Binder design against a bacterial DUF1289 domain-containing protein

Target sequence: MKAVQTPCIGICSTTSLGDAVCRGCKRYSFEVINWNSYDGVAKSAVLSRIEKLICQILENKLQIFSVPNLKMGLEKAKIPYDPSLSPYCWLHNLLKKNHQQIDNLREYGVCALPEFSDVSLTALSETIERELLVLCEAHFNRYFDLPRENDRT

Starting binder: SLRKKVRKVIRKIAKNFKKYVGKGGSKSNDKSMSAMSKLMLIQTLAIMGLEKGADKLADKLVDDFIDDGLIDFKDDDTAEDIIKKIKKFL

Here is the predicted structure of the unmutated complex.
């Protein structure tokens, strides 16, 4: 298990702002609160859920036409990636944290689907993060609705 | 077996979280809160189609309940008996 990267170091929008889903790491509030008590199996399950949602969002916007080129590009740029994760997760991290260093996405074996071909990488990254958060929140609310009273005010 | 019955009930409670847990998280003890978080994660995994992960986590919660002595289940407990005992613990 990769214990080096805790997605949110001690403070997360779930605990500090009361969000049900962390805006950064996309873990649910109860997952953040209980993270240190989870064993490796539970941690891996949570990260796998988030990975699956990442893939869903990215597959609708981008195509990885060469995984070897993506891997080689990441290595040349010295951008770390976890080989055990989906290449879409590598791509997500690339766009989220490094999009300003990318002159040509095709050099990474990636192209935007036609609908997004004229969108800047900065705008695409912002859209991806916004839609991913919305998706994560919809899943949380569907099954765990914070139901005290629907009108909290 | 008893452990399989308890796992099935755990999966049922997680699937119907709103119904069985109610105002969830109102209990203040660490064991109840940990069980609550596992129930929520079990159902999240099941909804995402990760059935093996959900079952594995449900088995972990069975271990917590039985091996840690948190809930006393009897071999002849019905599914309803098990539900009541888990709800009372939460």
């Amino acid at each position: 298990m990769k214990a080096v990267q805790t997605p949110c170091i001690g403070i997360c929008s779930t605990t500090s702002l009361g969000d049900a889903v962390c805006r950064g790491c996309k873990r649910y509030s109860f997952e953040v609160i209980n993270w240190n008590s989870y064993d490796g199996v539970a941690k891996s399950a949570v990260l796998s859920r988030i990975e699956k949602l990442i893939c869903q969002i990215l597959e609708n916007k981008l195509q990885i036409f060469s995984v070897p080129n993506l891997k080689m590009g990441l290595e040349k740029a010295k951008i770390p990636y976890d080989p055990s994760l989906s290449p879409y997760c590598w791509l997500h991290n690339l766009l989220k944290k490094n999009h300003q260093q990318i002159d040509n996405l095709r050099e990474y074996g990636v192209c935007a689907l036609p609908e997004f071909s004229d969108v800047s990488l900065t705008a695409l990254s912002e859209t991806i993060e916004r839609e991913l958060l919305v998706l994560c929140e919809a899943h949380f609310n569907r099954y765990f609705d914070l139901p005290r009273e629907n009108d909290r005010t | 077996s008893l452990r399989k019955k308890v796992r099935k009930v755990i999966r049922k409670i997680a699937k119907n979280f709103k119904k069985y847990v109610g105002k969830g998280g109102s209990k203040s003890n660490d064991k109840s809160m940990s069980a609550m978080s596992k129930l929520m994660l079990i159902q999240t995994l099941a909804i995402m189609g990760l059935e093996k992960g959900a079952d594995k986590l449900a088995d972990k919660l069975v271990d917590d309940f039985i091996d840690d002595g948190l809930i006393d289940f009897k071999d002849d407990d019905t599914a309803e008996d098990i539900i009541k005992k888990i709800k009372k613990f939460l």

None of these binders has been made or assayed, so every structure and outcome is a computed prediction.

1. Problem: How does the starting binder, the first parent sequence, respond to S37Y/L41I/L50W?
Solution: The modelled interface deteriorates. Two changes lie in the binder's helix 3 and the last in the following loop. Neither sequence docks convincingly, so contacts cannot explain the difference. The parent sequence stays.

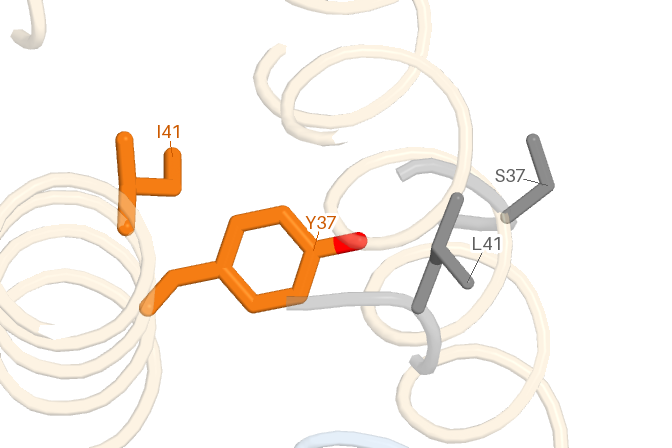
L41I and S37Y, with the old binder overlaid on the new pose (old side chains gray, new ones orange, target residues blue, though none is near enough to appear). Dashes in these pictures mark polar contacts in a single prediction; the text counts only contacts that most of the models share.

2. Problem: What does Q43R/I47M, in helix 3, do?
Solution: The modelled interface improves greatly. A previously uncertain placement becomes defined: binder R43 hydrogen-bonds to the backbone of target Y143 and lies against Y143 and F144, while binder M47 also meets Y143. Long, flexible side chains plausibly suit this aromatic patch, though neither change is tried alone. This variant becomes the parent sequence.

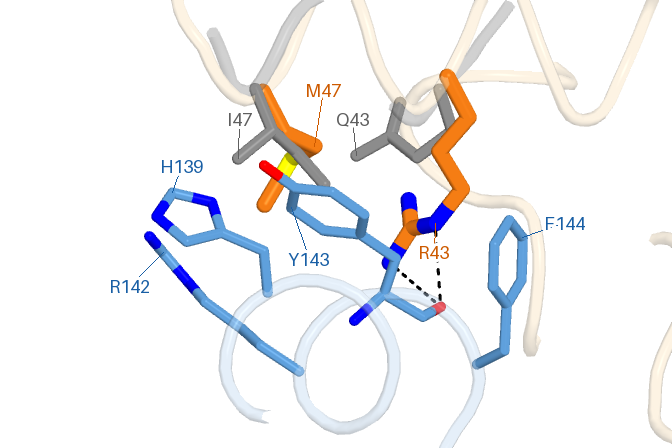
Q43R and I47M with target H139, R142, Y143 and F144.

3. Problem: What follows from L41D/R43K/L50R?
Solution: The set is predicted to be very harmful, and no reliable pose remains. In the parent sequence, which is kept, binder L41 touches target A42 and V46, R43 holds Y143 and F144, and L50 meets K52. Aspartate on a nonpolar patch, the loss of arginine's guanidinium group and a positive charge beside the target's lysine could each contribute.

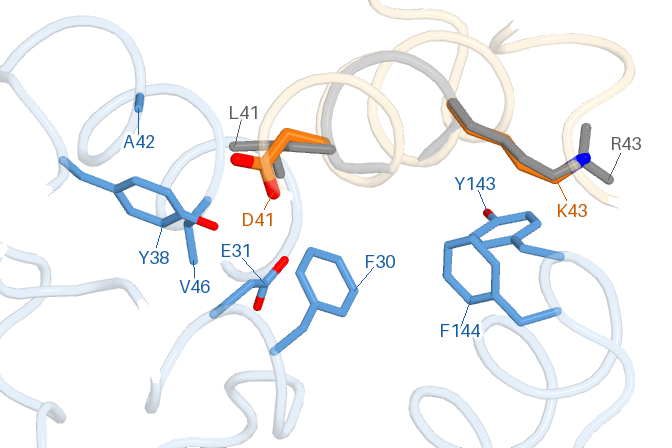
L41D and R43K overlaid on the parent's pose, near target F30, A42, V46, Y143 and F144.

4. Problem: How does M47I/L50E fare?
Solution: The modelled interface deteriorates sharply. Binder M47 against target Y143 and L50 against K52 give way to an uncertain placement. Branched isoleucine may not follow the ring as methionine does, but the two changes cannot be separated here. Neither is carried forward.

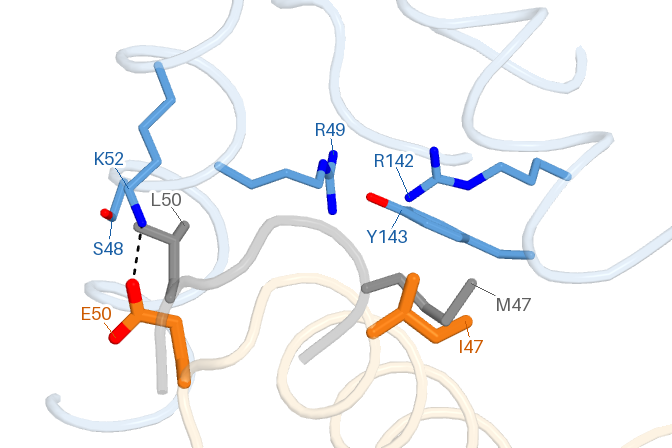
M47I and L50E with target R49, K52, R142 and Y143.

5. Problem: What is the effect of R43Q/G49Y?
Solution: This pair is predicted to be very harmful and is dropped. The model can no longer place the binder with confidence. Glutamine may be too short to replace arginine at target Y143 and F144. Binder G49 has no consistent target contact, but its loop could depend on glycine's flexibility.

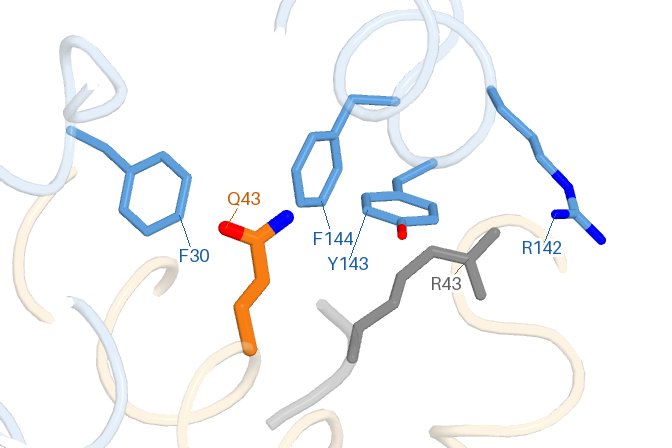
R43Q overlaid on the parent's pose, near target F30, R142, Y143 and F144.

6. Problem: What happens with M47V/K60N?
Solution: The modelled interface deteriorates badly, leaving no dependable pose. Valine has less reach than the methionine touching target Y143, and neutral asparagine cannot reproduce the salt bridge from K60, in binder helix 4, to target D39. Either loss may matter, and the parent sequence stands.

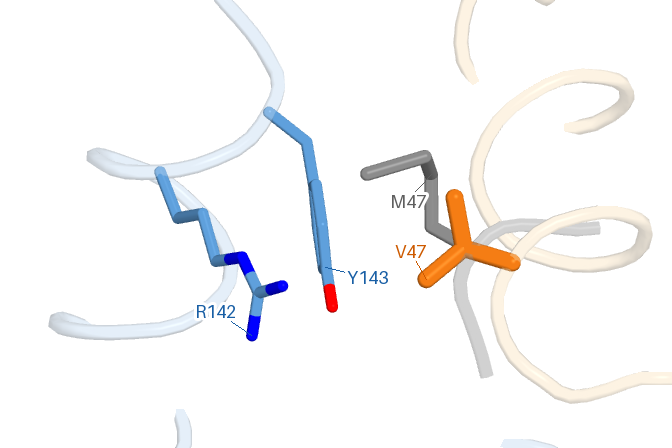
M47V with target R142 and Y143.

7. Problem: What does K18R/M33Q/L45T do?
Solution: It is predicted to be harmless, with no clear gain. In binder helix 2, residue 18 stays against target D145 and moves its hydrogen bond from the backbone of R142 to that of D145. Binder residue 33 still only grazes target N34, and T45 loosens leucine's contact with target A45. Gains elsewhere, including binder L41 against target E31, may offset R43's lost packing against target Y143. The parent sequence is retained.

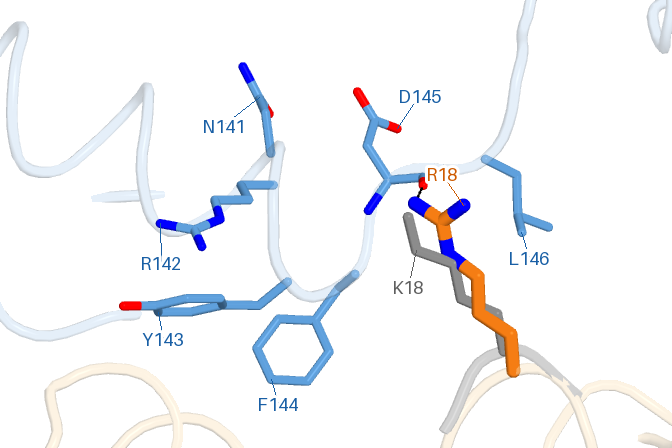
K18R with target N141 through L146.

8. Problem: How does shortening two helix 3 side chains, R43A/T44S, turn out?
Solution: The modelled interface deteriorates greatly. Binder A43 still touches target F144 but loses the hydrogen bond to the Y143 backbone. Binder S44 keeps F144 and gains a hydrogen bond to target R49, but gives up Y28 and Y143. New contacts from binder K18 apparently cannot make up for less coverage of the rings. The variant is discarded.

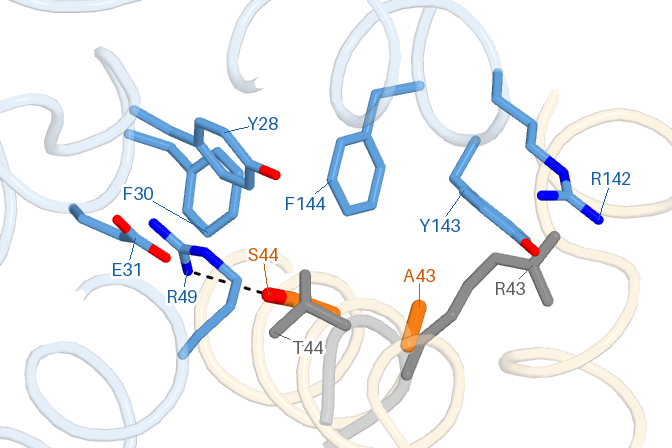
R43A and T44S with target Y28, F30, R49, Y143 and F144.

9. Problem: What comes of L41M/G49S/L57M?
Solution: Together they are predicted to be very harmful, so the parent sequence stays. Binder L41 and L57 both rest against target A42 beforehand, and afterwards the docking is uncertain. Leucine's shape or the loop's glycine may matter, but the contacts do not explain so large an effect from such mild changes.

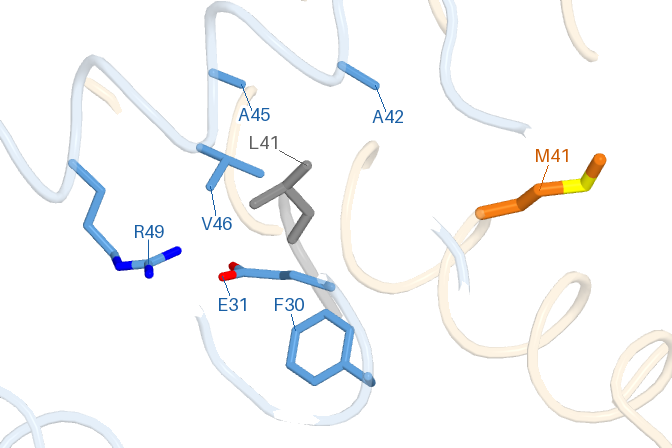
L41M overlaid on the parent's pose, near target F30, A42, A45 and V46.

10. Problem: How does the binder respond to K18I/L50Y/L57P?
Solution: The modelled interface deteriorates severely and the pose becomes unreliable. Isoleucine's side chain cannot make lysine's hydrogen bond to the target R142 backbone, tyrosine adds bulk beside target K52, and proline may disrupt binder helix 4 where leucine meets target A42. None is kept.

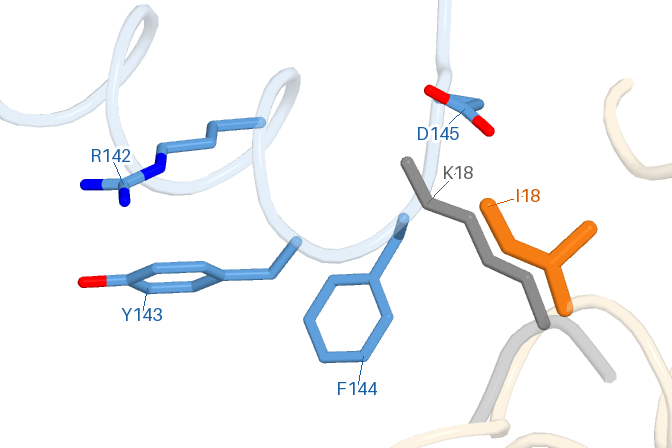
K18I overlaid on the parent's pose, near target R142, Y143, F144 and D145.

11. Problem: What does M33Q/M48E, in helix 3, do?
Solution: The pair is predicted to be helpful. Binder M48 lies against target R49, K52 and L53, whereas E48 forms salt bridges with K52 and R142 and hydrogen bonds with H139 and Y143. An acid seems well matched to this basic patch. Binder Q33, like methionine, only brushes target N34, although neither change is isolated. This becomes the parent sequence.

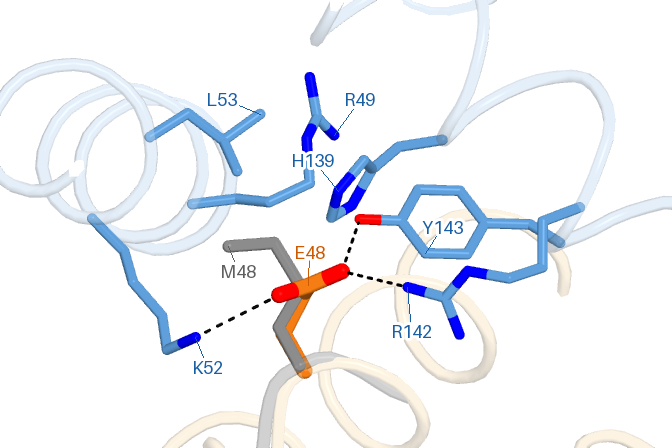
M48E with target R49, K52, L53, H139, R142 and Y143.

12. Problem: What follows from S37I/E48D?
Solution: The modelled interface deteriorates sharply, with no trustworthy placement. Aspartate keeps the charge but may be too short to span target K52 and R142. Isoleucine also lacks the hydroxyl with which binder S37 hydrogen-bonds to target Y38. The parent sequence is unchanged.

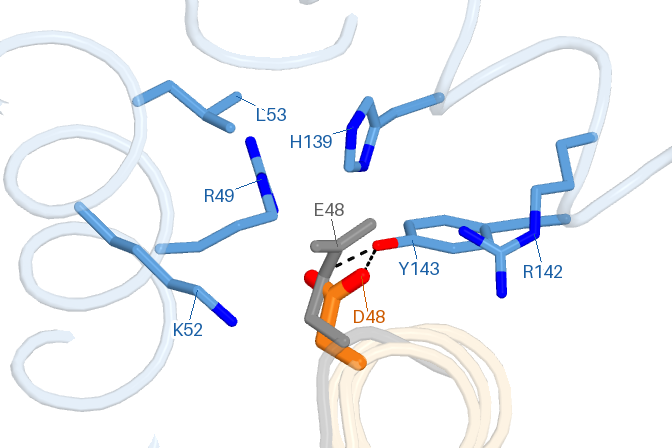
E48D with target K52, H139, R142 and Y143.

13. Problem: How does F17V/K56Q fare?
Solution: It is predicted to be harmful and is set aside. In binder helix 2, V17 still reaches target F144, but without phenylalanine's broad ring. In helix 4, Q56 only skims target V41, which lysine lies against. Less nonpolar contact at either site may be the cause.

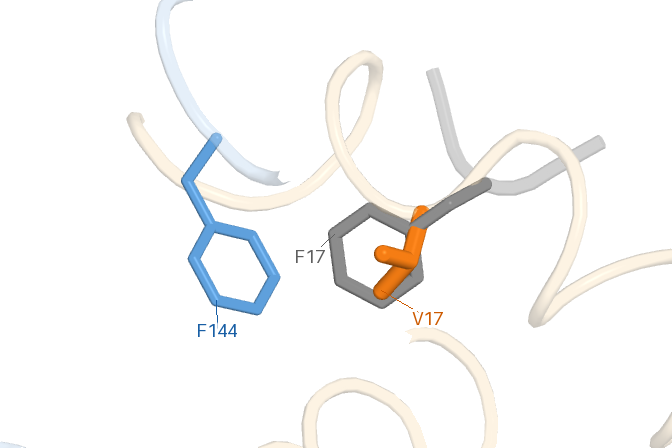
F17V with target F144.

14. Problem: What is the effect of T44I/L45V/L50E?
Solution: The modelled interface improves. Binder I44 keeps threonine's contacts with target Y143 and F144 and adds Y28 and F30, as might be expected of a larger nonpolar group among rings. Binder E50 replaces leucine's packing against target R49 and K52 with a salt bridge to K52, while V45 makes only slight contact with target A45. Credit cannot be divided, but L50E, also present in variant 4, is evidently tolerated here. All three enter the parent sequence.

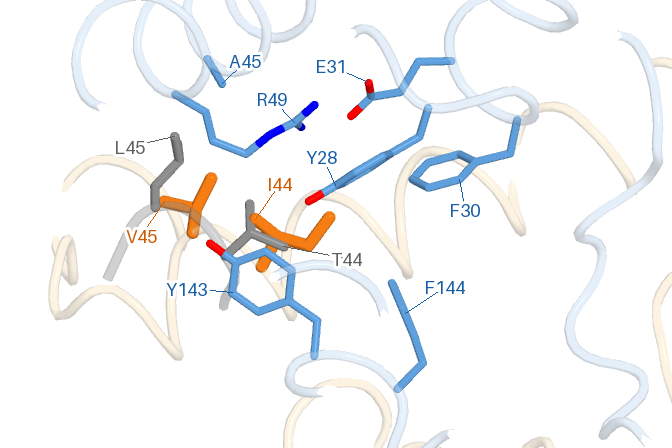
T44I and L45V with target Y28, F30, A45, Y143 and F144.

15. Problem: What happens with S34N/E48F?
Solution: The pair is predicted to be harmful. Binder residue 34 keeps its hydrogen bonds to target N34 and S37. Binder F48 rests against target R142 and Y143 but loses glutamate's salt bridge and hydrogen bond to them, suggesting that packing is a poor substitute here. The parent sequence remains.

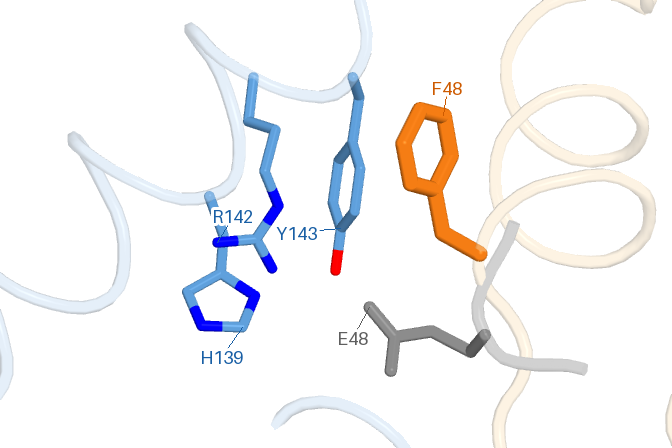
E48F with target H139, R142 and Y143.

16. Problem: What does I44G/M47Q do?
Solution: The modelled interface deteriorates greatly. Binder G44 loses target Y28 and F30, scarcely reaches Y143 and F144, and may weaken helix 3. Binder Q47 keeps target Y143 but loses methionine's contact with R142. Binder F17 also parts from target F144, so the aromatic patch is probably left poorly covered. The variant is not kept.

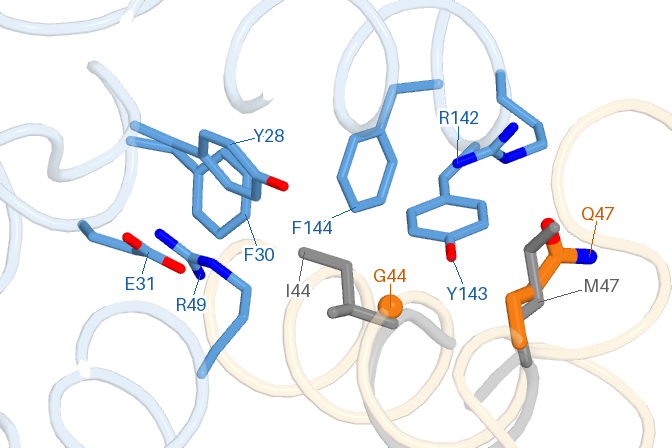
I44G and M47Q with target Y28, F30, R142, Y143 and F144.

The best design is variant 14, which carries M33Q/Q43R/T44I/L45V/I47M/M48E/L50E and is predicted to bind far better than the starting binder, with a confidently modelled interface.

Final sequence: SLRKKVRKVIRKIAKNFKKYVGKGGSKSNDKSQSAMSKLMLIRIVAMEGEEKGADKLADKLVDDFIDDGLIDFKDDDTAEDIIKKIKKFL

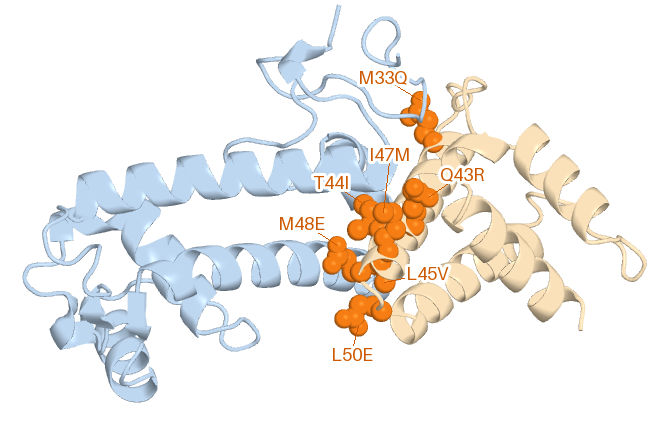
The final complex, with the target pale blue, the binder pale orange and side chains that differ from the start as orange spheres.

The predictions favor a binder whose helix 3 covers the target's aromatic Y28, F30, Y143 and F144. That means arginine at binder position 43, to hydrogen-bond to the Y143 backbone and pair with target D145, a sizeable nonpolar residue such as isoleucine at 44, and methionine at 47, with binder F17 and M40 adding contact to F144. They favor glutamates at binder 48 and 50, facing target R142 and K52 respectively. Nearby, they favor leucines at binder 41 and 57, against the nonpolar surface around target A42, and serine at binder 37, hydrogen-bonded to target Y38.

Variants that shorten binder residues 17, 43, 44 or 47, replace E48 with aspartate or phenylalanine, put an acid at 41 or a proline at 57, or replace G49 all fare worse in the models. Since every change comes with others, these preferences are inferences about individual positions.